# Fitting a nanobody to redox-active disulfide protein 2

How does a binder grip a surface that offers an aromatic ring, small nonpolar side chains, positive charges and open loop backbone in a single patch? The nonpolar groups need close-fitting cover, while the polar groups need partners to replace any water they lose. That is the problem posed by this site on redox-active disulfide protein 2 from Bacillota, approached here with a nanobody (VHH).

Target sequence, possibly one domain of the protein: MNRVYKVLGSGCAKCQKLEENLKEALSQNGENAEVEHVTDFAEIARYGVMSTPALVVDENVVSMGKVLTVDEIKNII

Starting nanobody: QVQLVESGGGLVQPGGSLRLSCAASGFSSSGLILLDMGWFRQAPGQGLEAVAAINLNRGSLYYADSVKGRFTISRDNSKNTLYLQMNSLRAEDTAVYYCAAEGVSEEDGDTHYIYWGQGTLVTVSS

This is the structural model for those sequences.
């Protein structure tokens, strides 16, 4: 099955940019994956992150508090 | 500088009630705009569960299905204090309850931070 990626954040410009970079990185890697943007505070905080935007891969928080570049994302996923 | 201090936990019998408080301080002096607050809980050996939350600007509410009709979240605007009224308590409500709050930094280009209290233990047992 495809991996599930989540962008945690209230929908600010940084959150949108991280999501765009994630989708581009997945496209460059040829990965067919689910991408979800989680905006509700209750859901975001459940992950235990201390800052947003945050990136989650298959329920594991891999980054918080920064807008990863496409290359940085490719090195993580 | 930002502090969240929970209180009101304790031992209570099933069917009983407790009221939790969370006093928030230090957001304005730290350059943060307070956005959302909520209650989360963690039972022994379990993950963190969102219990209830409130968006302070819009007043919109969230409740976990397991607590709807029994718990009420509210806020005292004058004291920056969040409350959780817990009625009809059950054994499965036993957990450490945490207050959490989201703030946004105007100076950090819309960076959002989440702050957590130390937790208060609620035990529901005969």
């Amino acid at each position: 099955m495809n991996r599930v990626y989540k962008v945690l954040g209230s929908g600010c410009a940084k959150c949108q940019k991280l999501e765009e970079n994630l989708k581009e990185a997945l496209s460059q890697n040829g990965e067919n994956a689910e991408v979800e943007h989680v905006t509700d505070f209750a859901e975001i905080a459940r992950y235990g992150v201390m800052s947003t935007p945050a990136l989650v891969v298959d329920e594991n928080v891999v980054s918080m508090g920064k807008v990863l570049t496409v290359d940085e994302i490719k090195n993580i996923i | 500088q930002v502090q969240l201090v929970e209180s009101g936990g304790g031992l209570v019998q099933p069917g009983g009630s407790l009221r939790l408080s969370c006093a928030a301080s230090g957001f304005s002096s730290s350059g943060l705009i307070l956005l959302d607050m909520g209650w989360f809980r963690q039972a022994p050996g379990q993950g963190l569960e969102a219990v209830a939350a409130i968006n302070l600007n819009r007043g919109s509410l969230y409740y976990a299905d397991s607590v709807k009709g029994r718990f009420t979240i509210s806020r005292d605007n004058s004291k920056n204090t969040l409350y959780l009224q817990m009625n009809s308590l059950r054994a499965e409500d036993t957990a450490v309850y945490y207050c959490a709050a989201e703030g946004v930094s105007e100076e950090d280009g819309d960076t959002h931070y989440i702050y957590w209290g130390q937790g208060t233990l609620v035990t529901v047992s005969s």

All structures, and all verdicts on whether a change helps, harms or preserves binding, are computed rather than measured. Numbering runs sequentially along each chain and follows no antibody scheme.

At the start, the nanobody's framework and loops lie against a helix bearing target F41, A42, A45 and R46. Its CDR3 loop also follows target V49 to T52 and reaches target K14. Each design changes the best nanobody so far, called the working design, and replaces it only if predicted to be better.

## Design 1: M37P and G109M

Binder M37, in CDR1, only grazes target F41, while G109 in CDR3 hydrogen-bonds through its backbone to target K14. Are proline at 37 and methionine at 109 a gain, a loss or a wash?

Prediction: A wash, so the starting nanobody stays.

P37 still grazes the ring. M109 has no steady target contact, but binder D110 now rests against target C12, perhaps offsetting the lost bond.

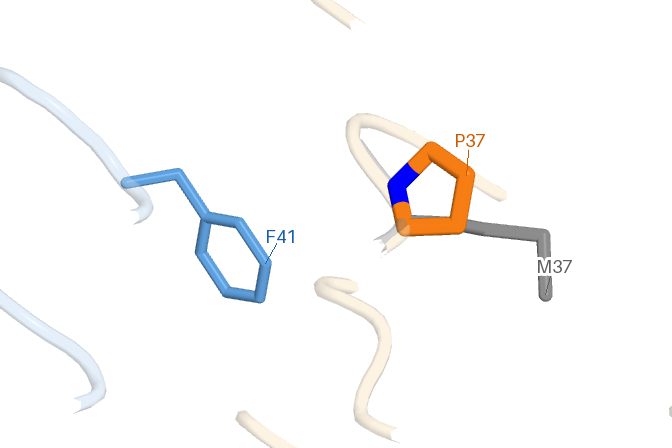
M37P beside target F41, with the old side chain gray, the new one orange and target residues blue. The close-ups each come from a single predicted structure, whose polar contacts are dashed; the discussion ignores those that don't recur across predictions.

## Design 2: D36H and L61I

Binder D36, in CDR1, lies against target F41, and L61 in CDR2 has no lasting contact with the target. Is the variant with histidine and isoleucine an upgrade or a downgrade?

Prediction: An upgrade, and both changes enter the working design.

H36 keeps the contact with target F41, binder A53 joins it there, and binder I114 gains target A45. A flat, largely neutral imidazole plausibly suits a phenyl ring better than a charged carboxylate does, although this design cannot separate the two changes.

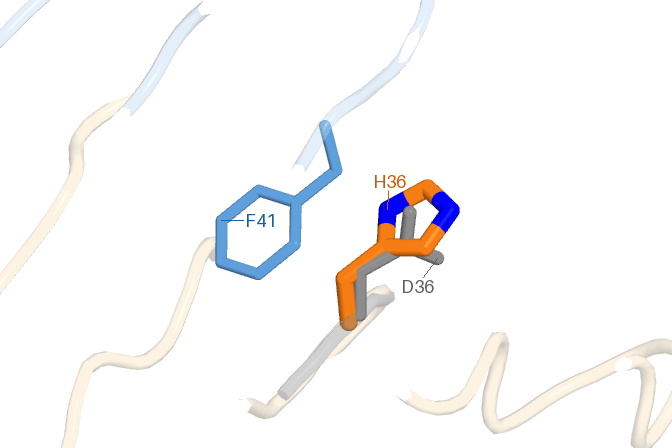
D36H beside target F41.

## Design 3: G109L and I114T

Binder G109 now only brushes target K14. I114, in CDR3, nestles against target F41, A45 and M50 and shares a backbone hydrogen bond with that methionine. Would leucine at 109 and threonine at 114 make binding worse or better?

Prediction: Worse.

T114 keeps the backbone bond but loses the packing. L109 makes no steady contact, binder D108 trades its backbone bond to target K14 for a salt bridge, and binder D110 meets target C12 and K14. The smaller, polar threonine is the likelier cause, though it is not tested alone.

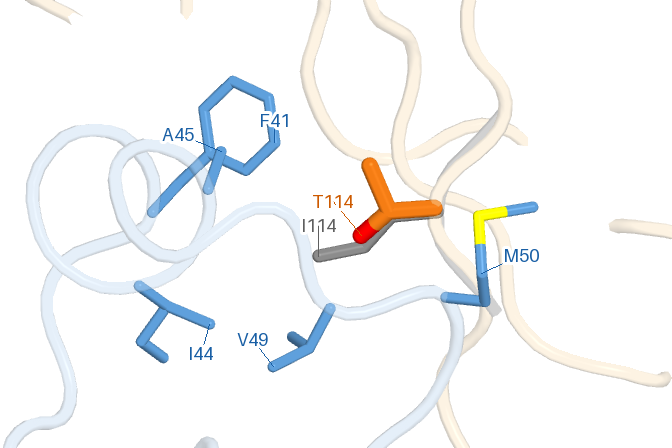
I114T among target F41, I44, A45, V49 and M50.

## Design 4: H36T

Binder H36 rests against target F41. Is threonine here an improvement or a regression?

Prediction: A regression.

T36 still touches the ring, but binder A53 loses target F41 and binder I114 loses target A45. A short, branched side chain seems to support the surrounding fit less well than histidine.

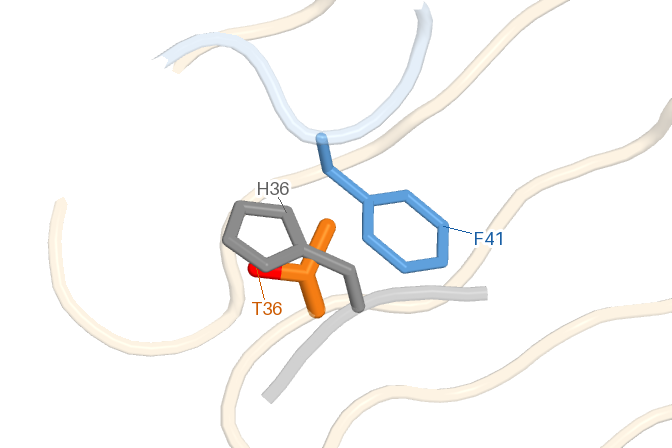
H36T beside target F41.

## Design 5: E102L and G109L

In CDR3, binder E102 leans on target F41 and G109 skims target K14. Is leucine at both positions likely to make the nanobody stickier?

Prediction: No, binding is likely unchanged.

L102 also leans on target F41, while binder I114 loses that contact. L109 has no steady partner, and binder D108 and D110 rearrange as in design 3. The glutamate's charge appears dispensable, yet a nonpolar replacement brings no evident benefit in this pairing.

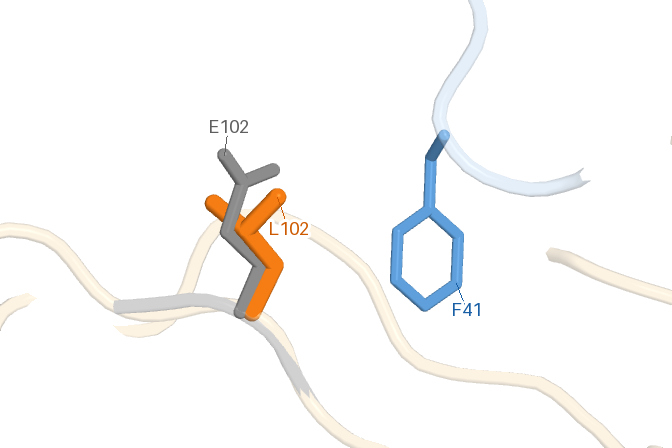
E102L beside target F41.

## Design 6: A100G and G109I

Binder A100 and G109, both in CDR3, make glancing contact with target F41 and K14, respectively. Do glycine at 100 and isoleucine at 109 weaken or strengthen the association?

Prediction: They do neither.

G100 remains at the edge of target F41, suggesting that the lost methyl group contributes little. I109 finds no steady contact, and binder D108 and D110 again adopt the contacts seen in design 3.

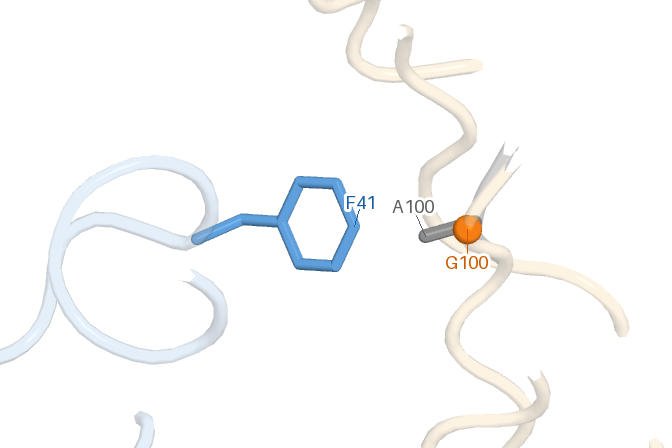
A100G near target F41.

## Design 7: Y113I

Binder Y113, in CDR3, lies against target S51. Is isoleucine a gain, a loss or a wash?

Prediction: A wash.

I113 only skims target M50 and S51. Binder D108 also loses its backbone bond to target K14, and binder I114 loses target A45. Neither those contacts nor the tyrosine ring appears essential.

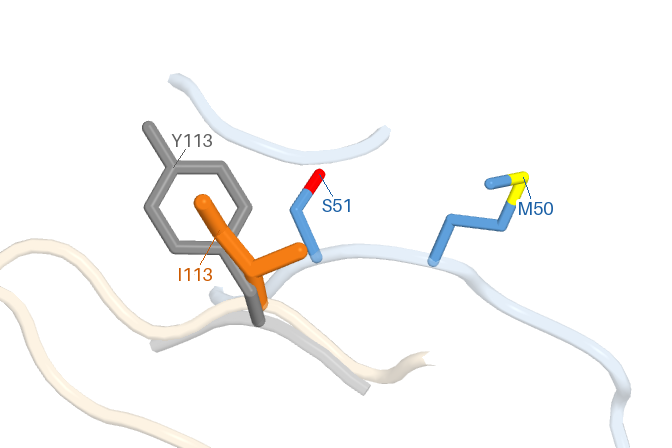
Y113I beside target M50 and S51.

## Design 8: I114L

The side chain of binder I114 meets target F41, A45 and M50. Is its isomer, leucine, an upgrade or a downgrade?

Prediction: A downgrade.

L114 retains target A45, M50 and the backbone bond, but loses target F41. Since size and hydrophobicity hardly differ, the position of the branch probably matters. The missing contact may not be the whole explanation, because design 5 loses it without a net penalty.

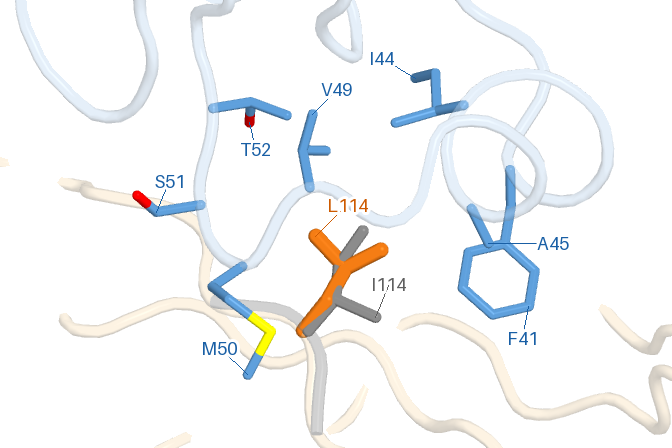
I114L among target F41, I44, A45 and V49 to T52.

## Design 9: H36V and D108E

Binder H36 touches target F41, and D108 in CDR3 has a backbone hydrogen bond to target K14. Would valine at 36 and glutamate at 108 make binding worse or better?

Prediction: Worse.

V36 stays against the ring, while E108 scarcely reaches the lysine. As with threonine at 36, binder A53 loses target F41 and binder I114 loses target A45. The resemblance points toward valine, although D108E may share the cost.

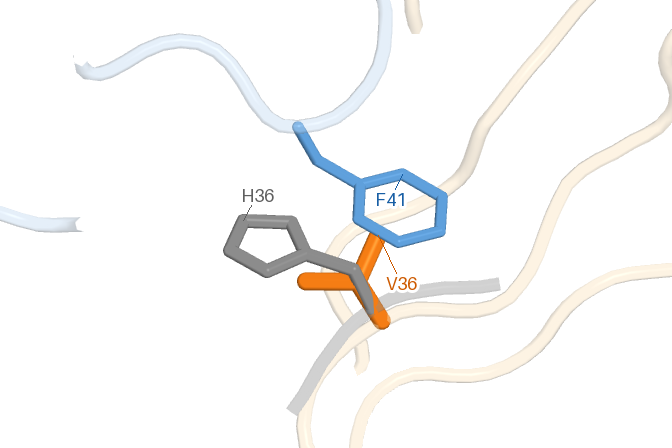
H36V beside target F41.

## Design 10: G38Y and I114V

Binder G38, in CDR1, lies just within reach of target F41, while I114 contacts target F41, A45 and M50. Are tyrosine at 38 and valine at 114 an improvement or a regression?

Prediction: A large regression.

The complex cannot be modelled reliably, so no contacts explain the result. Tyrosine may crowd the space that target F41 needs, and valine may underfill the isoleucine's place, but their effects cannot be separated.

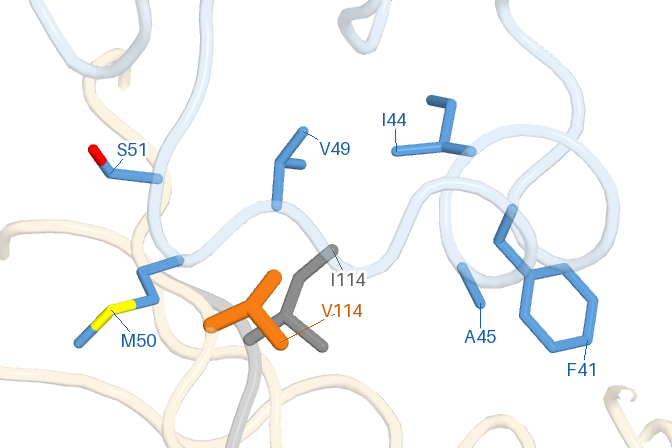
I114V with target F41, I44, A45, V49, M50 and S51.

## Design 11: A101G

Binder A101, in CDR3, has no regular contact with the target. Is glycine likely to make the nanobody stickier?

Prediction: No, binding is likely unchanged.

G101 has no regular contact either. Removing a methyl group that does not engage the target apparently costs little, and any added flexibility seems tolerated.

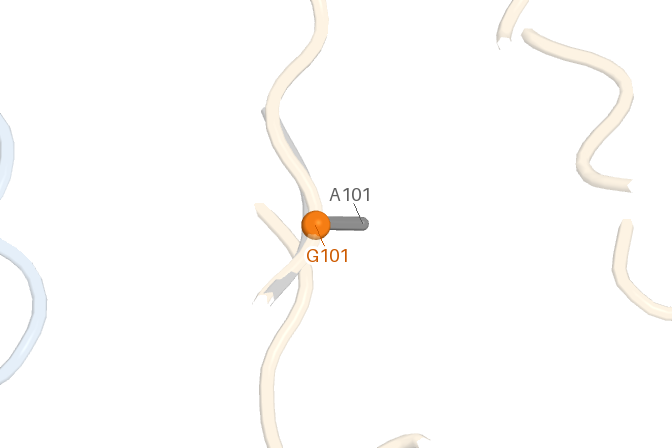
A101G, with no target residue near enough to be drawn.

## Design 12: H36I

Binder H36 presents its ring to target F41. Does isoleucine weaken or strengthen the association?

Prediction: It weakens it greatly.

No trustworthy bound arrangement emerges, leaving the contacts unknown. Threonine, valine and isoleucine all branch at the beta carbon, next to the backbone, and all appear in poorer designs. Position 36 seems to reward histidine's shape more than hydrophobicity alone.

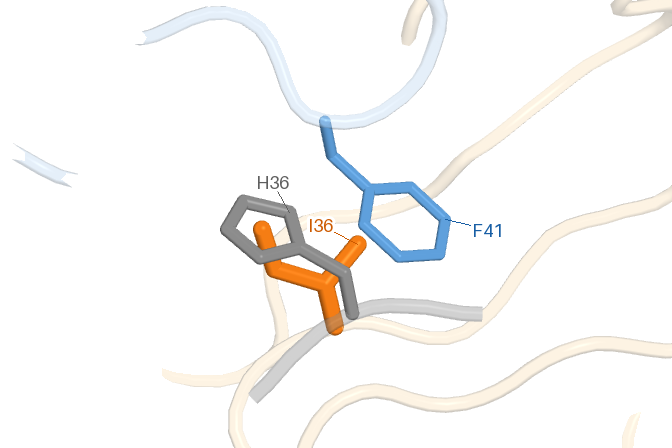
H36I with target F41.

## Design 13: G38N and Y113F

Binder G38 grazes target F41, and Y113 rests on target S51. Are asparagine at 38 and phenylalanine at 113 a gain, a loss or a wash?

Prediction: A large loss.

The nanobody cannot be placed on the target with confidence. Position 113 tolerates the more drastic change to isoleucine, so suspicion falls on G38N. Both designs that replace G38 fare very poorly, suggesting little room there, though each carries a second change.

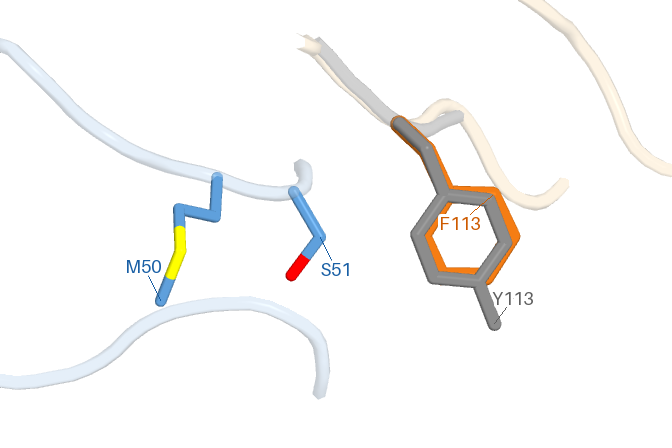
Y113F with target M50 and S51.

## Design 14: H112T

Binder H112, in CDR3, pairs backbone to backbone with target T52. Is threonine an upgrade or a downgrade?

Prediction: A downgrade.

T112 keeps that bond and adds another hydrogen bond to target T52, so the contacts do not explain the decline. In general, a new hydrogen bond need not repay the cost of taking its partners out of water.

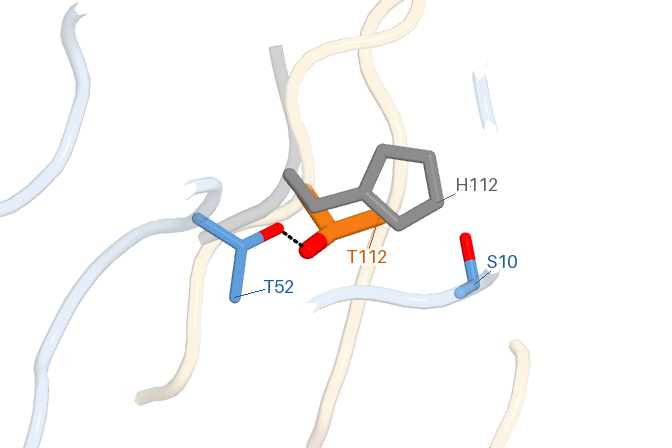
H112T beside target S10 and T52.

## Design 15: G109P

Binder G109 lightly touches target K14. Would proline make binding worse or better?

Prediction: Better, and G109P joins the working design.

P109 itself has no steady target contact. Binder D108 exchanges its backbone bond for a salt bridge with target K14, and binder D110 settles against target C12 and K14. Designs with leucine or isoleucine at 109 show these same contacts without a gain, albeit alongside other changes. Proline's advantage may therefore lie in restricting the backbone, so that the loop gives up less freedom on binding.

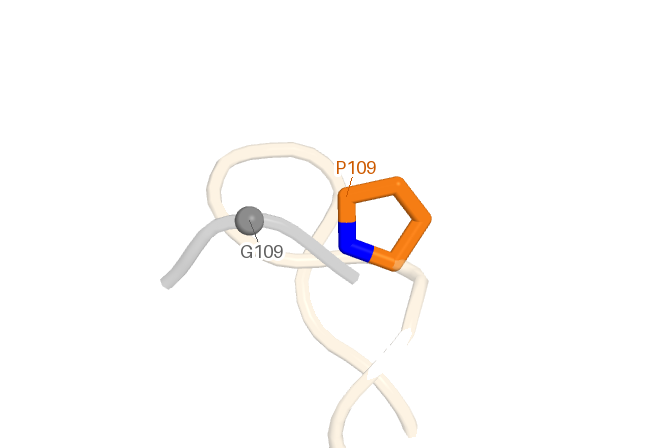
G109P, with the old binder laid onto the new pose and no target residue near enough to be drawn.

## Design 16: Y113A and I114Y

Binder Y113 touches target S51, and I114 sits against target F41, A45 and M50. Are alanine at 113 and tyrosine at 114 an improvement or a regression?

Prediction: A large regression, so neither change is kept.

A113 only brushes target M50 and S51. Y114 keeps the isoleucine's contacts, including the backbone bond, and extends to target I44, V49, S51 and T52. That wider reach may reflect crowding by an oversized ring, though trimming position 113 could also contribute.

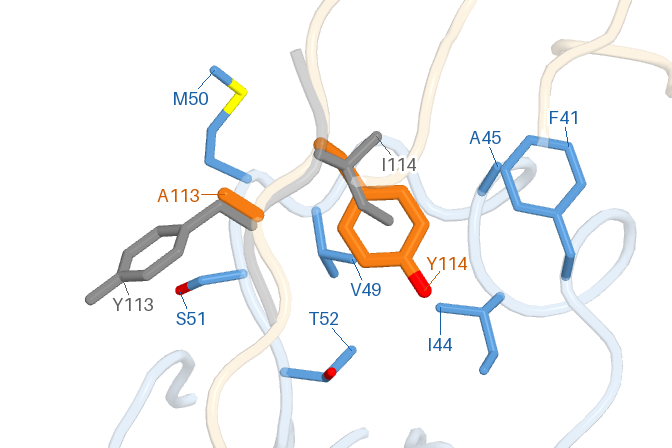
Y113A and I114Y among target F41, I44, A45 and V49 to T52.

## The final design: D36H, L61I and G109P

The best design overall is design 15. It is predicted to bind far better than the starting nanobody, with moderate confidence in the modelled interface.

Final sequence: QVQLVESGGGLVQPGGSLRLSCAASGFSSSGLILLHMGWFRQAPGQGLEAVAAINLNRGSIYYADSVKGRFTISRDNSKNTLYLQMNSLRAEDTAVYYCAAEGVSEEDPDTHYIYWGQGTLVTVSS

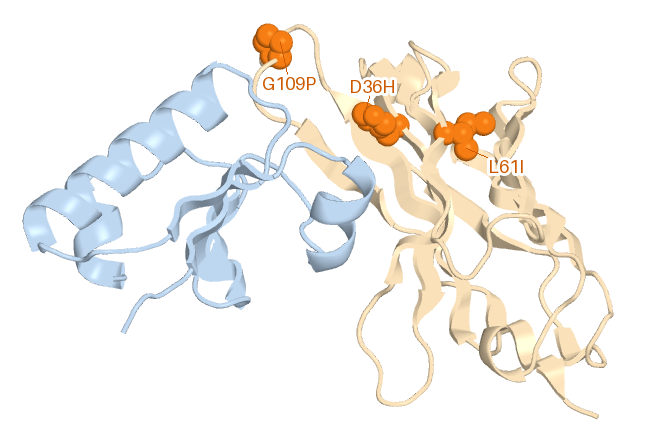
The whole final complex, with the target pale blue, the binder pale orange and the side chains that differ from the start as orange spheres.

## What this target wants from a binder

The predictions favor a close fit around target F41, supplied by binder H36, F40, A53, E102 and I114. Among the residues tried, histidine does best at 36, and isoleucine does best at 114, where it spans the target's helix and loop. Binder L48, A50, Y62 and W116 cover more of that helix, though their preferences are untested.

Along CDR3, the favored design pairs the backbones of binder H112 and I114 with target T52 and M50. Binder D108, D110 and T111 gather around target K14, with proline at 109 probably steadying the loop.

The predictions argue against beta-branched residues at binder position 36, threonine at 112, reshaping or resizing 114, and probably any enlargement of G38. Positions 37, 100, 101, 102 and 113 each accept a substitution with no clear gain. Overall, the predictions favor well-matched shape over extra contacts or added hydrophobicity.